Student: The target is ferrochelatase from Bacillales: MRGIVLLNPNYKIGDLHTNESFAIQKIVTDKYMEEKNISPVILNPYQIHLYYTIPHELLFNLQNRKTDQIDCLVLHSPETIERFIYIYPEKWLELCGYFKEIISVATQTPVRKYEAN

The starting minibinder is: NPPKYSYLIKVNVSKVKDKDAFFRFLDDNIHNDEILKKYSISLLSVPIDEEDKNIIYVFIEADSDKTAERVAKYALSLIQKLYKEFLAQ

Predicted starting complex, target first:
Amino acid sequence: MRGIVLLNPNYKIGDLHTNESFAIQKIVTDKYMEEKNISPVILNPYQIHLYYTIPHELLFNLQNRKTDQIDCLVLHSPETIERFIYIYPEKWLELCGYFKEIISVATQTPVRKYEAN
Amino acid sequence: NPPKYSYLIKVNVSKVKDKDAFFRFLDDNIHNDEILKKYSISLLSVPIDEEDKNIIYVFIEADSDKTAERVAKYALSLIQKLYKEFLAQ
């Protein structure tokens, strides 16, 4: 099974700061990829990270590549992509066409915080 | 998917000289702890920008809020103990 992870570094989960939100998005999606034995797809050989953060960049890389349909696009939650869908619904539909499945791995339960110094 | 309940512990490591060594120390002790090793606990140091270089994120998930809270409180206590032990070296 082959998949792509798309994270949103500008999204806030609940009342969390963006950096806390990003850390949770990365942890939860990395765990899902590992648990389901999903191999990350590398579209650009010079990628620094095994994930995407810019939906336009992901779509551009997919358009420039002639491959079989990818098994899944992995998101933390639907909320992480809502703004892109609202602004660019036609691009979202095209992006979805490159994947057999769009997966949101998290539930919408609150995240509680503790501080340790 | 069934709902997961989660807690995030933020560990401020600004006072730690060797942050990578501390990360490994935490990771090893958490995942070798007889209680915590049975639960879903993930550590991440995310150097996305300069502000995050001083934070270790510890993320706990469980199938009930009561379990997640209990594990998070125990983990927090252990982390605070380990922090003091590491700084005392």
């Amino acid at each position: 099974m082959r998949g792509i992870v798309l994270l949103n570094p500008n999204y806030k989960i609940g009342d969390l700061h963006t950096n806390e939100s990003f850390a949770i998005q990365k942890i939860v999606t990395d765990k899902y990829m590992e648990e389901k034995n999903i191999s990350p797809v590398i579209l650009n050989p010079y990628q620094i990270h095994l994930y995407y953060t810019i939906p336009h960049e992901l779509l551009f890389n997919l358009q420039n590549r002639k491959t079989d349909q990818i098994d899944c696009l992995v998101l933390h939650s639907p909320e992480t992509i809502e703004r892109f869908i609202y602004i660019y619904p036609e691009k979202w539909l095209e992006l979805c066409g490159y994947f057999k499945e769009i997966i949101s791995v998290a539930t919408q339960t609150p995240v509680r915080k503790y501080e340790a110094n | 998917n069934p709902p997961k309940y989660s807690y995030l512990i933020k560990v401020n490591v600004s006072k730690v000289k060797d942050k990578d060594a501390f990360f490994r120390f935490l990771d090893d002790n958490i995942h070798n702890d007889e209680i915590l090793k049975k639960y879903s606990i993930s550590l991440l140091s995310v150097p996305i920008d300069e502000e995050d270089k001083n934070i270790i994120y510890v993320f706990i998930e469980a199938d009930s809020d009561k379990t997640a809270e209990r594990v998070a409180k125990y983990a927090l206590s252990l982390i605070q103990k380990l922090y003091k032990e590491f700084l005392a070296q």

Every structure and every effect on binding here comes from a computational prediction, with nothing measured.

What happens with the binder mutations L8A and A72Y?

Tutor: Predicted binding is far weaker, and the binder can no longer be placed reliably. In the starting design, L8 in strand 1 lies against target E20 and I24 while its backbone pairs with target R112 and Y114. A72, in helix 3, also touches Y114. Shortening the leucine probably removes useful packing, but this variant cannot separate the two mutations.

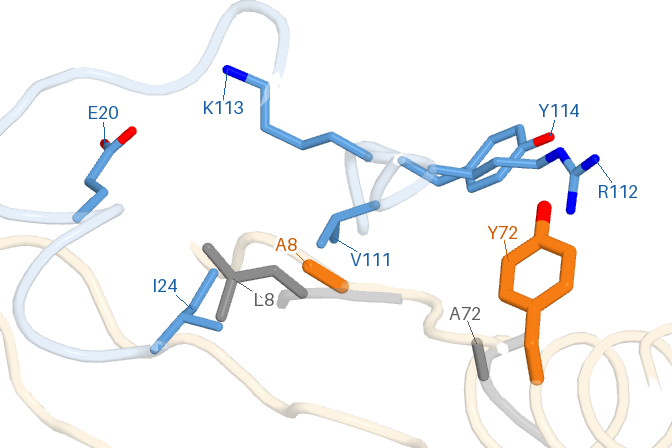
L8A and A72Y near target E20, I24, R112 and Y114, with old side chains gray, new ones orange and target residues blue. Only one of the repeated predictions is pictured each time, with dashes for its possible hydrogen bonds; a bond that most other predictions lack is treated as absent in the text.

Student: What about Q80K, in helix 3?

Tutor: It is predicted to strengthen binding, and becomes the baseline. The glutamine only grazes target E115, whereas the lysine rests against target A116, so its long side chain may provide better packing. Nearby, binder N12 trades its backbone hydrogen bond with A116 for one with target N117.

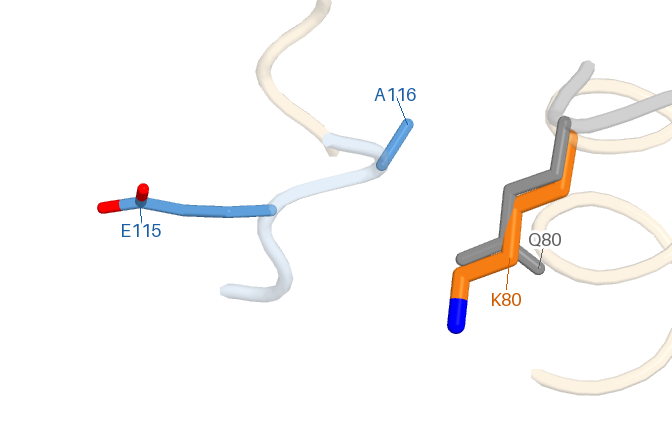
Q80K beside target E115 and A116.

Student: And adding P2S and K10R?

Tutor: That variant comes out behind. Binder position 2, in a loop, has no lasting target contact either way. In strand 1, K10 lies against target E20 and forms a salt bridge with it. Arginine keeps the bridge and adds another to target E115, but loses the packing on E20. An extra charge pair evidently does not guarantee a gain.

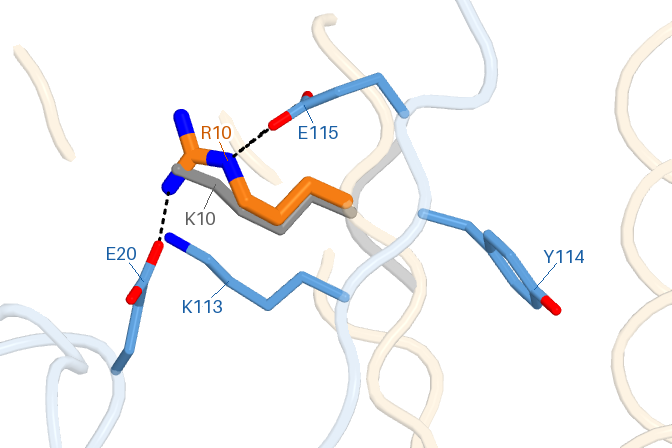
K10R with target E20, K113, Y114 and E115.

Student: Suppose K10R comes with S45V instead?

Tutor: The calculation disfavors that too. Here the arginine bridges only to target E115, leaving E20. Position 45, in strand 2, makes no stable contact as serine or valine, yet binder I48 comes away from target N19 and F22. Either mutation could contribute.

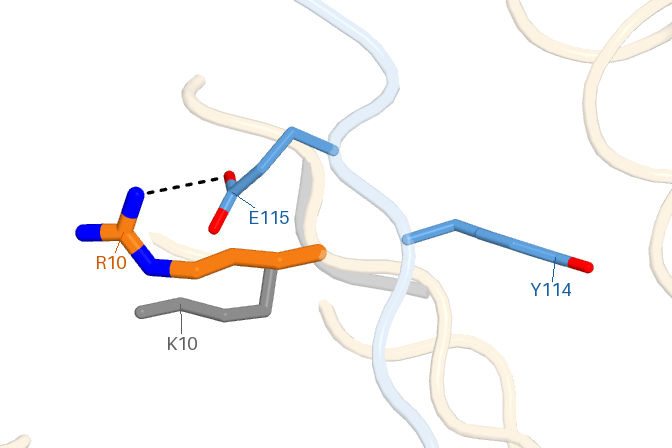
K10R near target Y114 and E115, with the old binder laid onto the new pose.

Student: How do I9V and V71A fare?

Tutor: They are predicted to weaken binding. Valine at position 9, in strand 1, still meets target Y114, and position 71 in helix 3 stays out of the interface. Binder I48 loses touch with target N19, but the contacts explain little. Both mutations remove carbon, which might loosen the binder's own packing.

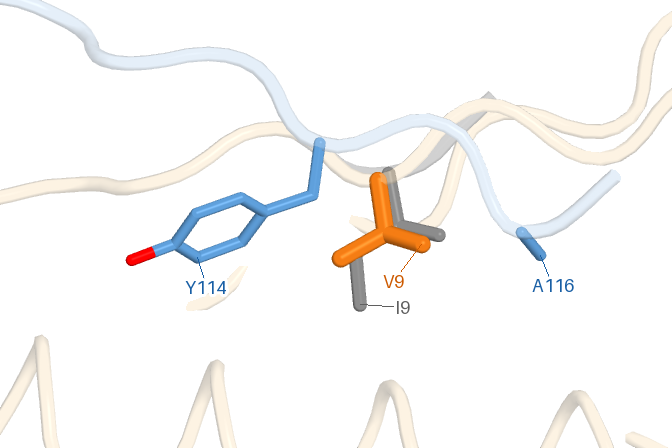
I9V next to target Y114 and A116.

Student: What of T67I and Y83F, both in helix 3?

Tutor: Predicted binding is about the same, so neither is kept. Position 67 has no regular partner on the target, and the ring at 83 only brushes target N117, with or without its hydroxyl.

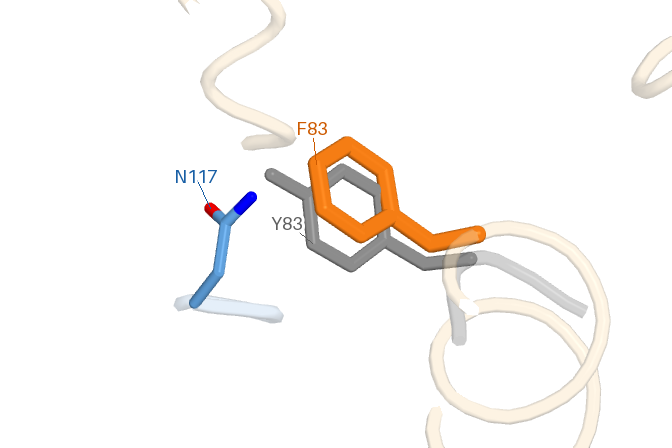
Y83F beside target N117.

Student: What does K10R do alone?

Tutor: It is inferior by the score. Arginine keeps the backbone hydrogen bonds to target Y114 and A116 and forms salt bridges with target E20 and E115. As in both earlier pairings, its packing moves from E20 to E115. Lysine's smaller charged tip may suit this spot better than a broad guanidinium group, though the contacts do not settle why.

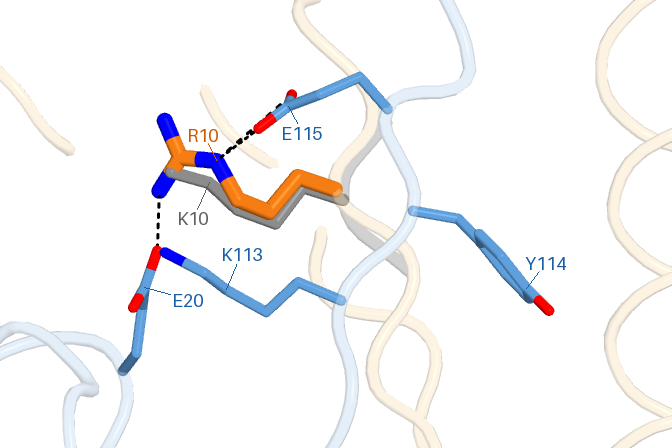
K10R among target E20, K113, Y114 and E115.

Student: And A72Y alone?

Tutor: Predicted binding is weaker, though the drop is smaller than with L8A included. The new tyrosine contacts target Y114 as the alanine does, but binder I9 and K73 lose that ring, and binder V11 loses target A116. A rigid aromatic side chain may fit awkwardly here. The comparison also suggests that losing L8 carries its own cost.

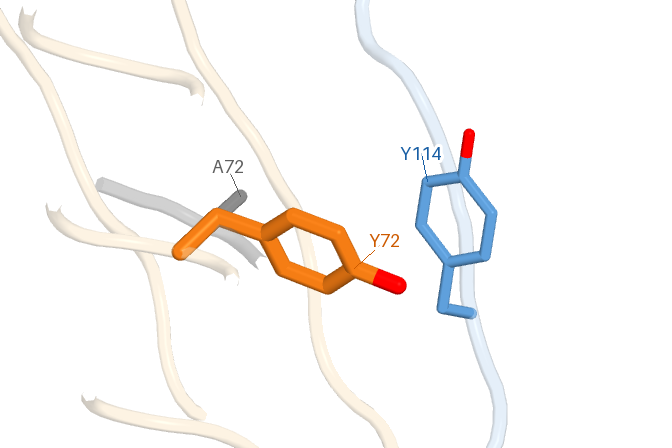
A72Y against target Y114.

Student: What happens with S42A and S45V in strand 2?

Tutor: The pair is strongly disfavored by the calculation. Binder S42 touches target I27, which the alanine fails to do, and V45 finds no consistent partner. Binder I48 also leaves target N19 and F22, as in the other variant containing S45V. That suggests the valine disturbs this strand, but it is not isolated in either case.

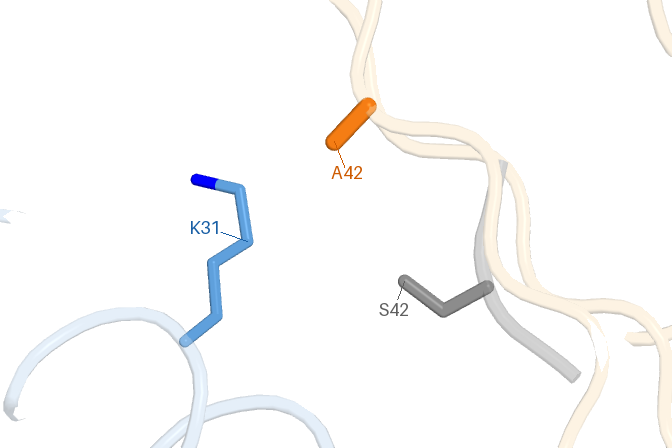
S42A near target K31, with the old binder superimposed on the new pose.

Student: How does A72R compare with the baseline?

Tutor: It comes out roughly level in the prediction and is not adopted. Arginine lies against target Y114 while binder I9, K73 and L76 all lose contact with it. Since the tyrosine also displaces I9 and K73, neither size nor those losses alone explain its penalty. Perhaps the flexible arginine compensates in a way the rigid ring cannot.

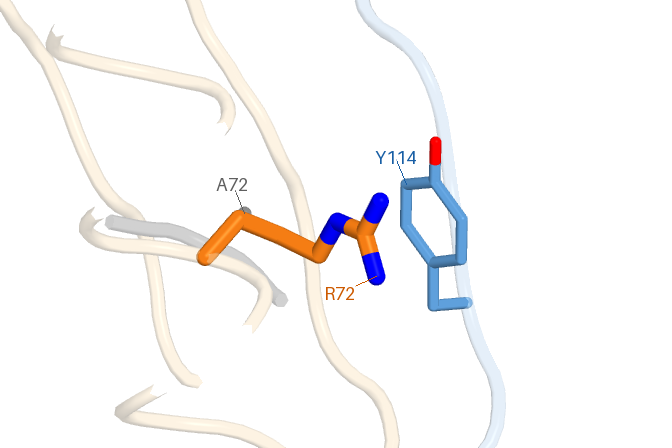
A72R against target Y114.

Student: What about Y5F in strand 1 with P47A in strand 2?

Tutor: Predicted binding is far stronger, and both join Q80K in the baseline. Position 5 merely gives up a faint contact with target T109. Unlike the proline, A47 reaches target I27. Binder L43 and S45 now meet I27 too, and L43 also meets target K31, while binder L44 leaves target A23.

Proline lacks a backbone NH and restricts strand geometry, so replacing it plausibly lets strand 2 present different side chains to the target helix. That is an inference, and Y5F may share the credit.

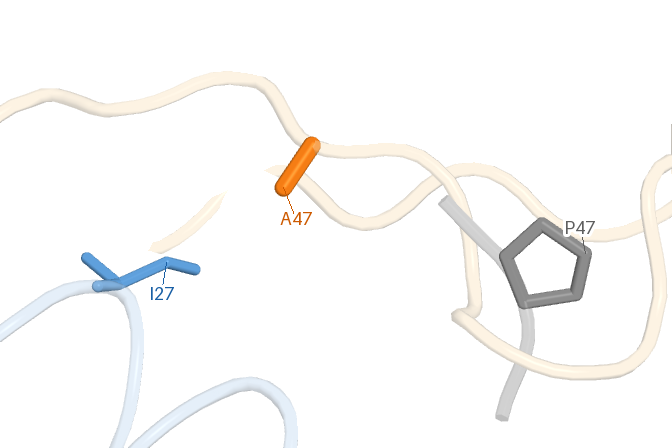
P47A beside target I27, with the old binder overlaid on the new pose.

Student: From that baseline, what does I9M do?

Tutor: It falls far behind in the prediction. Methionine still touches target Y114, and the only contact lost is the hydrogen bond between binder N12 and target N117. That hardly explains so large a drop. Isoleucine's branched shape suits strands and may hold this one in place better than flexible methionine.

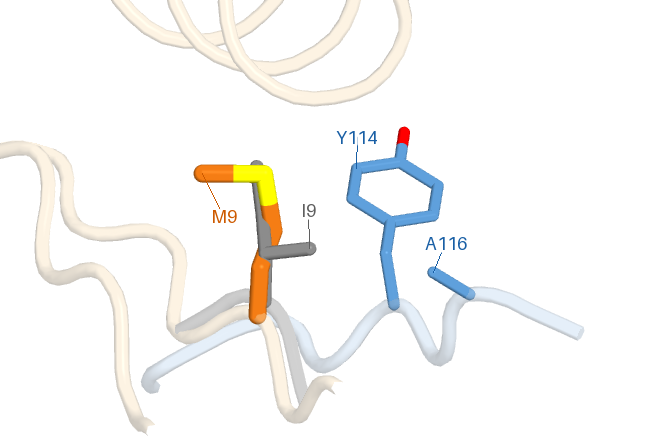
I9M with target Y114 and A116.

Student: And D49L together with A72Y?

Tutor: They are predicted to weaken binding greatly. D49, in a binder loop, hydrogen-bonds to target N19, and leucine exchanges that for packing against target N19, F22 and A23. Y72 touches target Y114 while binder I9 again loses it, and binder F59 loses target V28. A72Y is already unfavorable on the earlier baseline, so the leucine's share is uncertain.

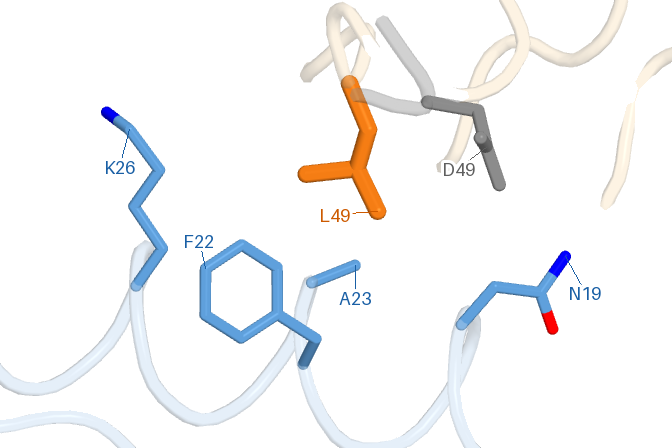
D49L near target N19, F22, A23 and K26.

Student: What is the result of N1W and Y7D?

Tutor: The variant is far inferior by the score, with no dependable binding arrangement. In the baseline, the binder's terminal N1 only skims target S104, V105 and T107, whereas Y7 in strand 1 lies against target R112 and Y114. Replacing that broad ring with a short, charged residue poorly suited to strands seems the likelier cause, although the tryptophan cannot be excluded.

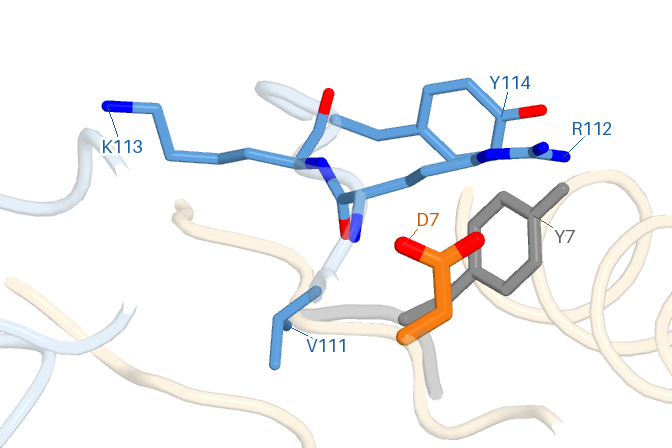
Y7D near target V111, R112, K113 and Y114, with the variant laid onto the earlier design's pose.

Student: How about F59A, in strand 3?

Tutor: It is disfavored by the calculation. The phenylalanine spans I24, I27 and V28, a hydrophobic patch on the target helix. Alanine reaches only I27, and binder S45 loses its contact there. The large ring probably helps by shielding the patch from water.

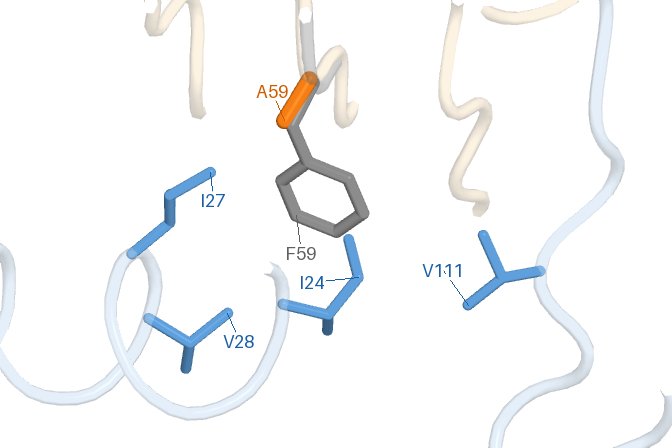
F59A with target I24, I27, V28 and V111.

Student: What does I9V do by itself on this baseline?

Tutor: Predicted binding is much weaker. With one carbon fewer, the side chain scarcely reaches target Y114. New polar contacts, from binder E50 to target K26 and binder E51 to target N19, do not make up for it. Valine keeps the branching and methionine the approximate size, so position 9 appears to need both.

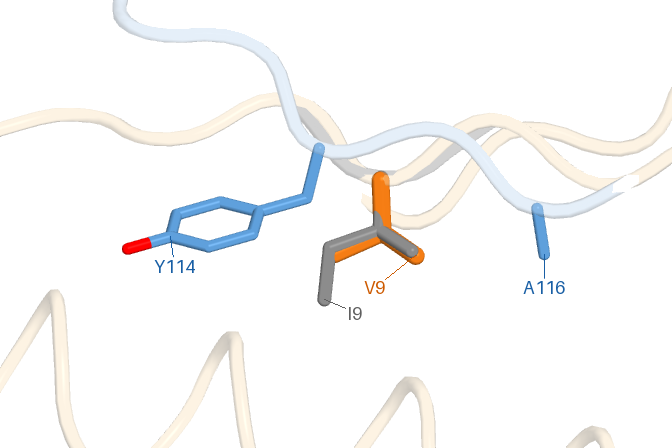
I9V beside target Y114 and A116.

Student: And A47P with K80E?

Tutor: That comes out far behind in the prediction. With proline restored, binder positions 47 and 43 lose target I27. Glutamate at 80 makes only glancing contact with target E115 and A116, and its negative charge may be repelled by E115. This fits the earlier gains at both positions without showing which matters more.

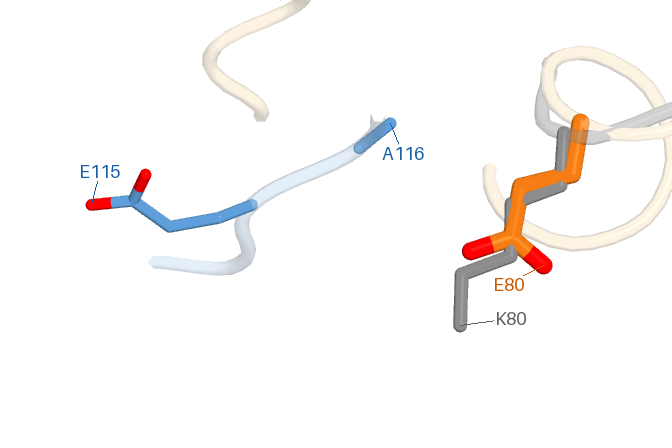
K80E near target E115 and A116.

Student: Which design is best overall?

Tutor: The one carrying Y5F, P47A and Q80K, which has a confidently modelled interface and far stronger predicted binding than the start: NPPKFSYLIKVNVSKVKDKDAFFRFLDDNIHNDEILKKYSISLLSVAIDEEDKNIIYVFIEADSDKTAERVAKYALSLIKKLYKEFLAQ

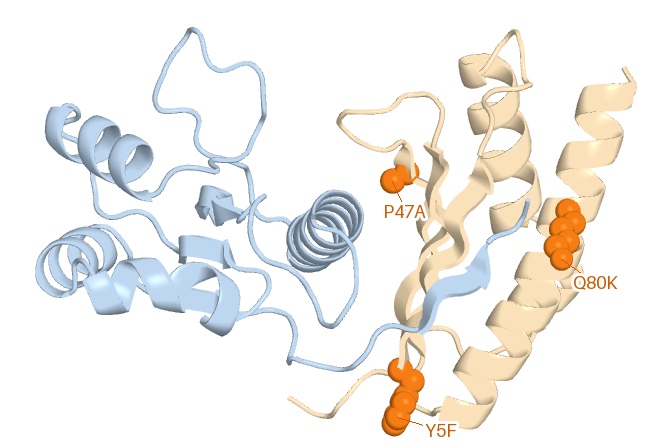
The whole final complex, with the target pale blue, the binder pale orange and the side chains of Y5F, P47A and Q80K as orange spheres.

Student: So what does this target want from a binder?

Tutor: The predictions favor a binder strand whose backbone, at S6, L8 and K10, pairs with target R112, Y114 and A116. Along it, they prefer isoleucine at 9 against target Y114 and lysine at 10 near target E20. Tyrosine at 7 and leucine at 8 look important too, on evidence from paired mutations.

From helix 3, alanine or arginine at 72 is acceptable beside target Y114, and lysine is preferred at 80, against target A116. On the target helix, the calculation favors covering I24, I27 and V28 with a large hydrophobic residue such as binder F59, with binder L43, S45 and A47 gathered around I27.

The predictions argue against valine or methionine at binder position 9, arginine at 10, alanine at 59, tyrosine at 72 and probably proline at 47. Extra salt bridges do not appear to compensate for a poorer fit.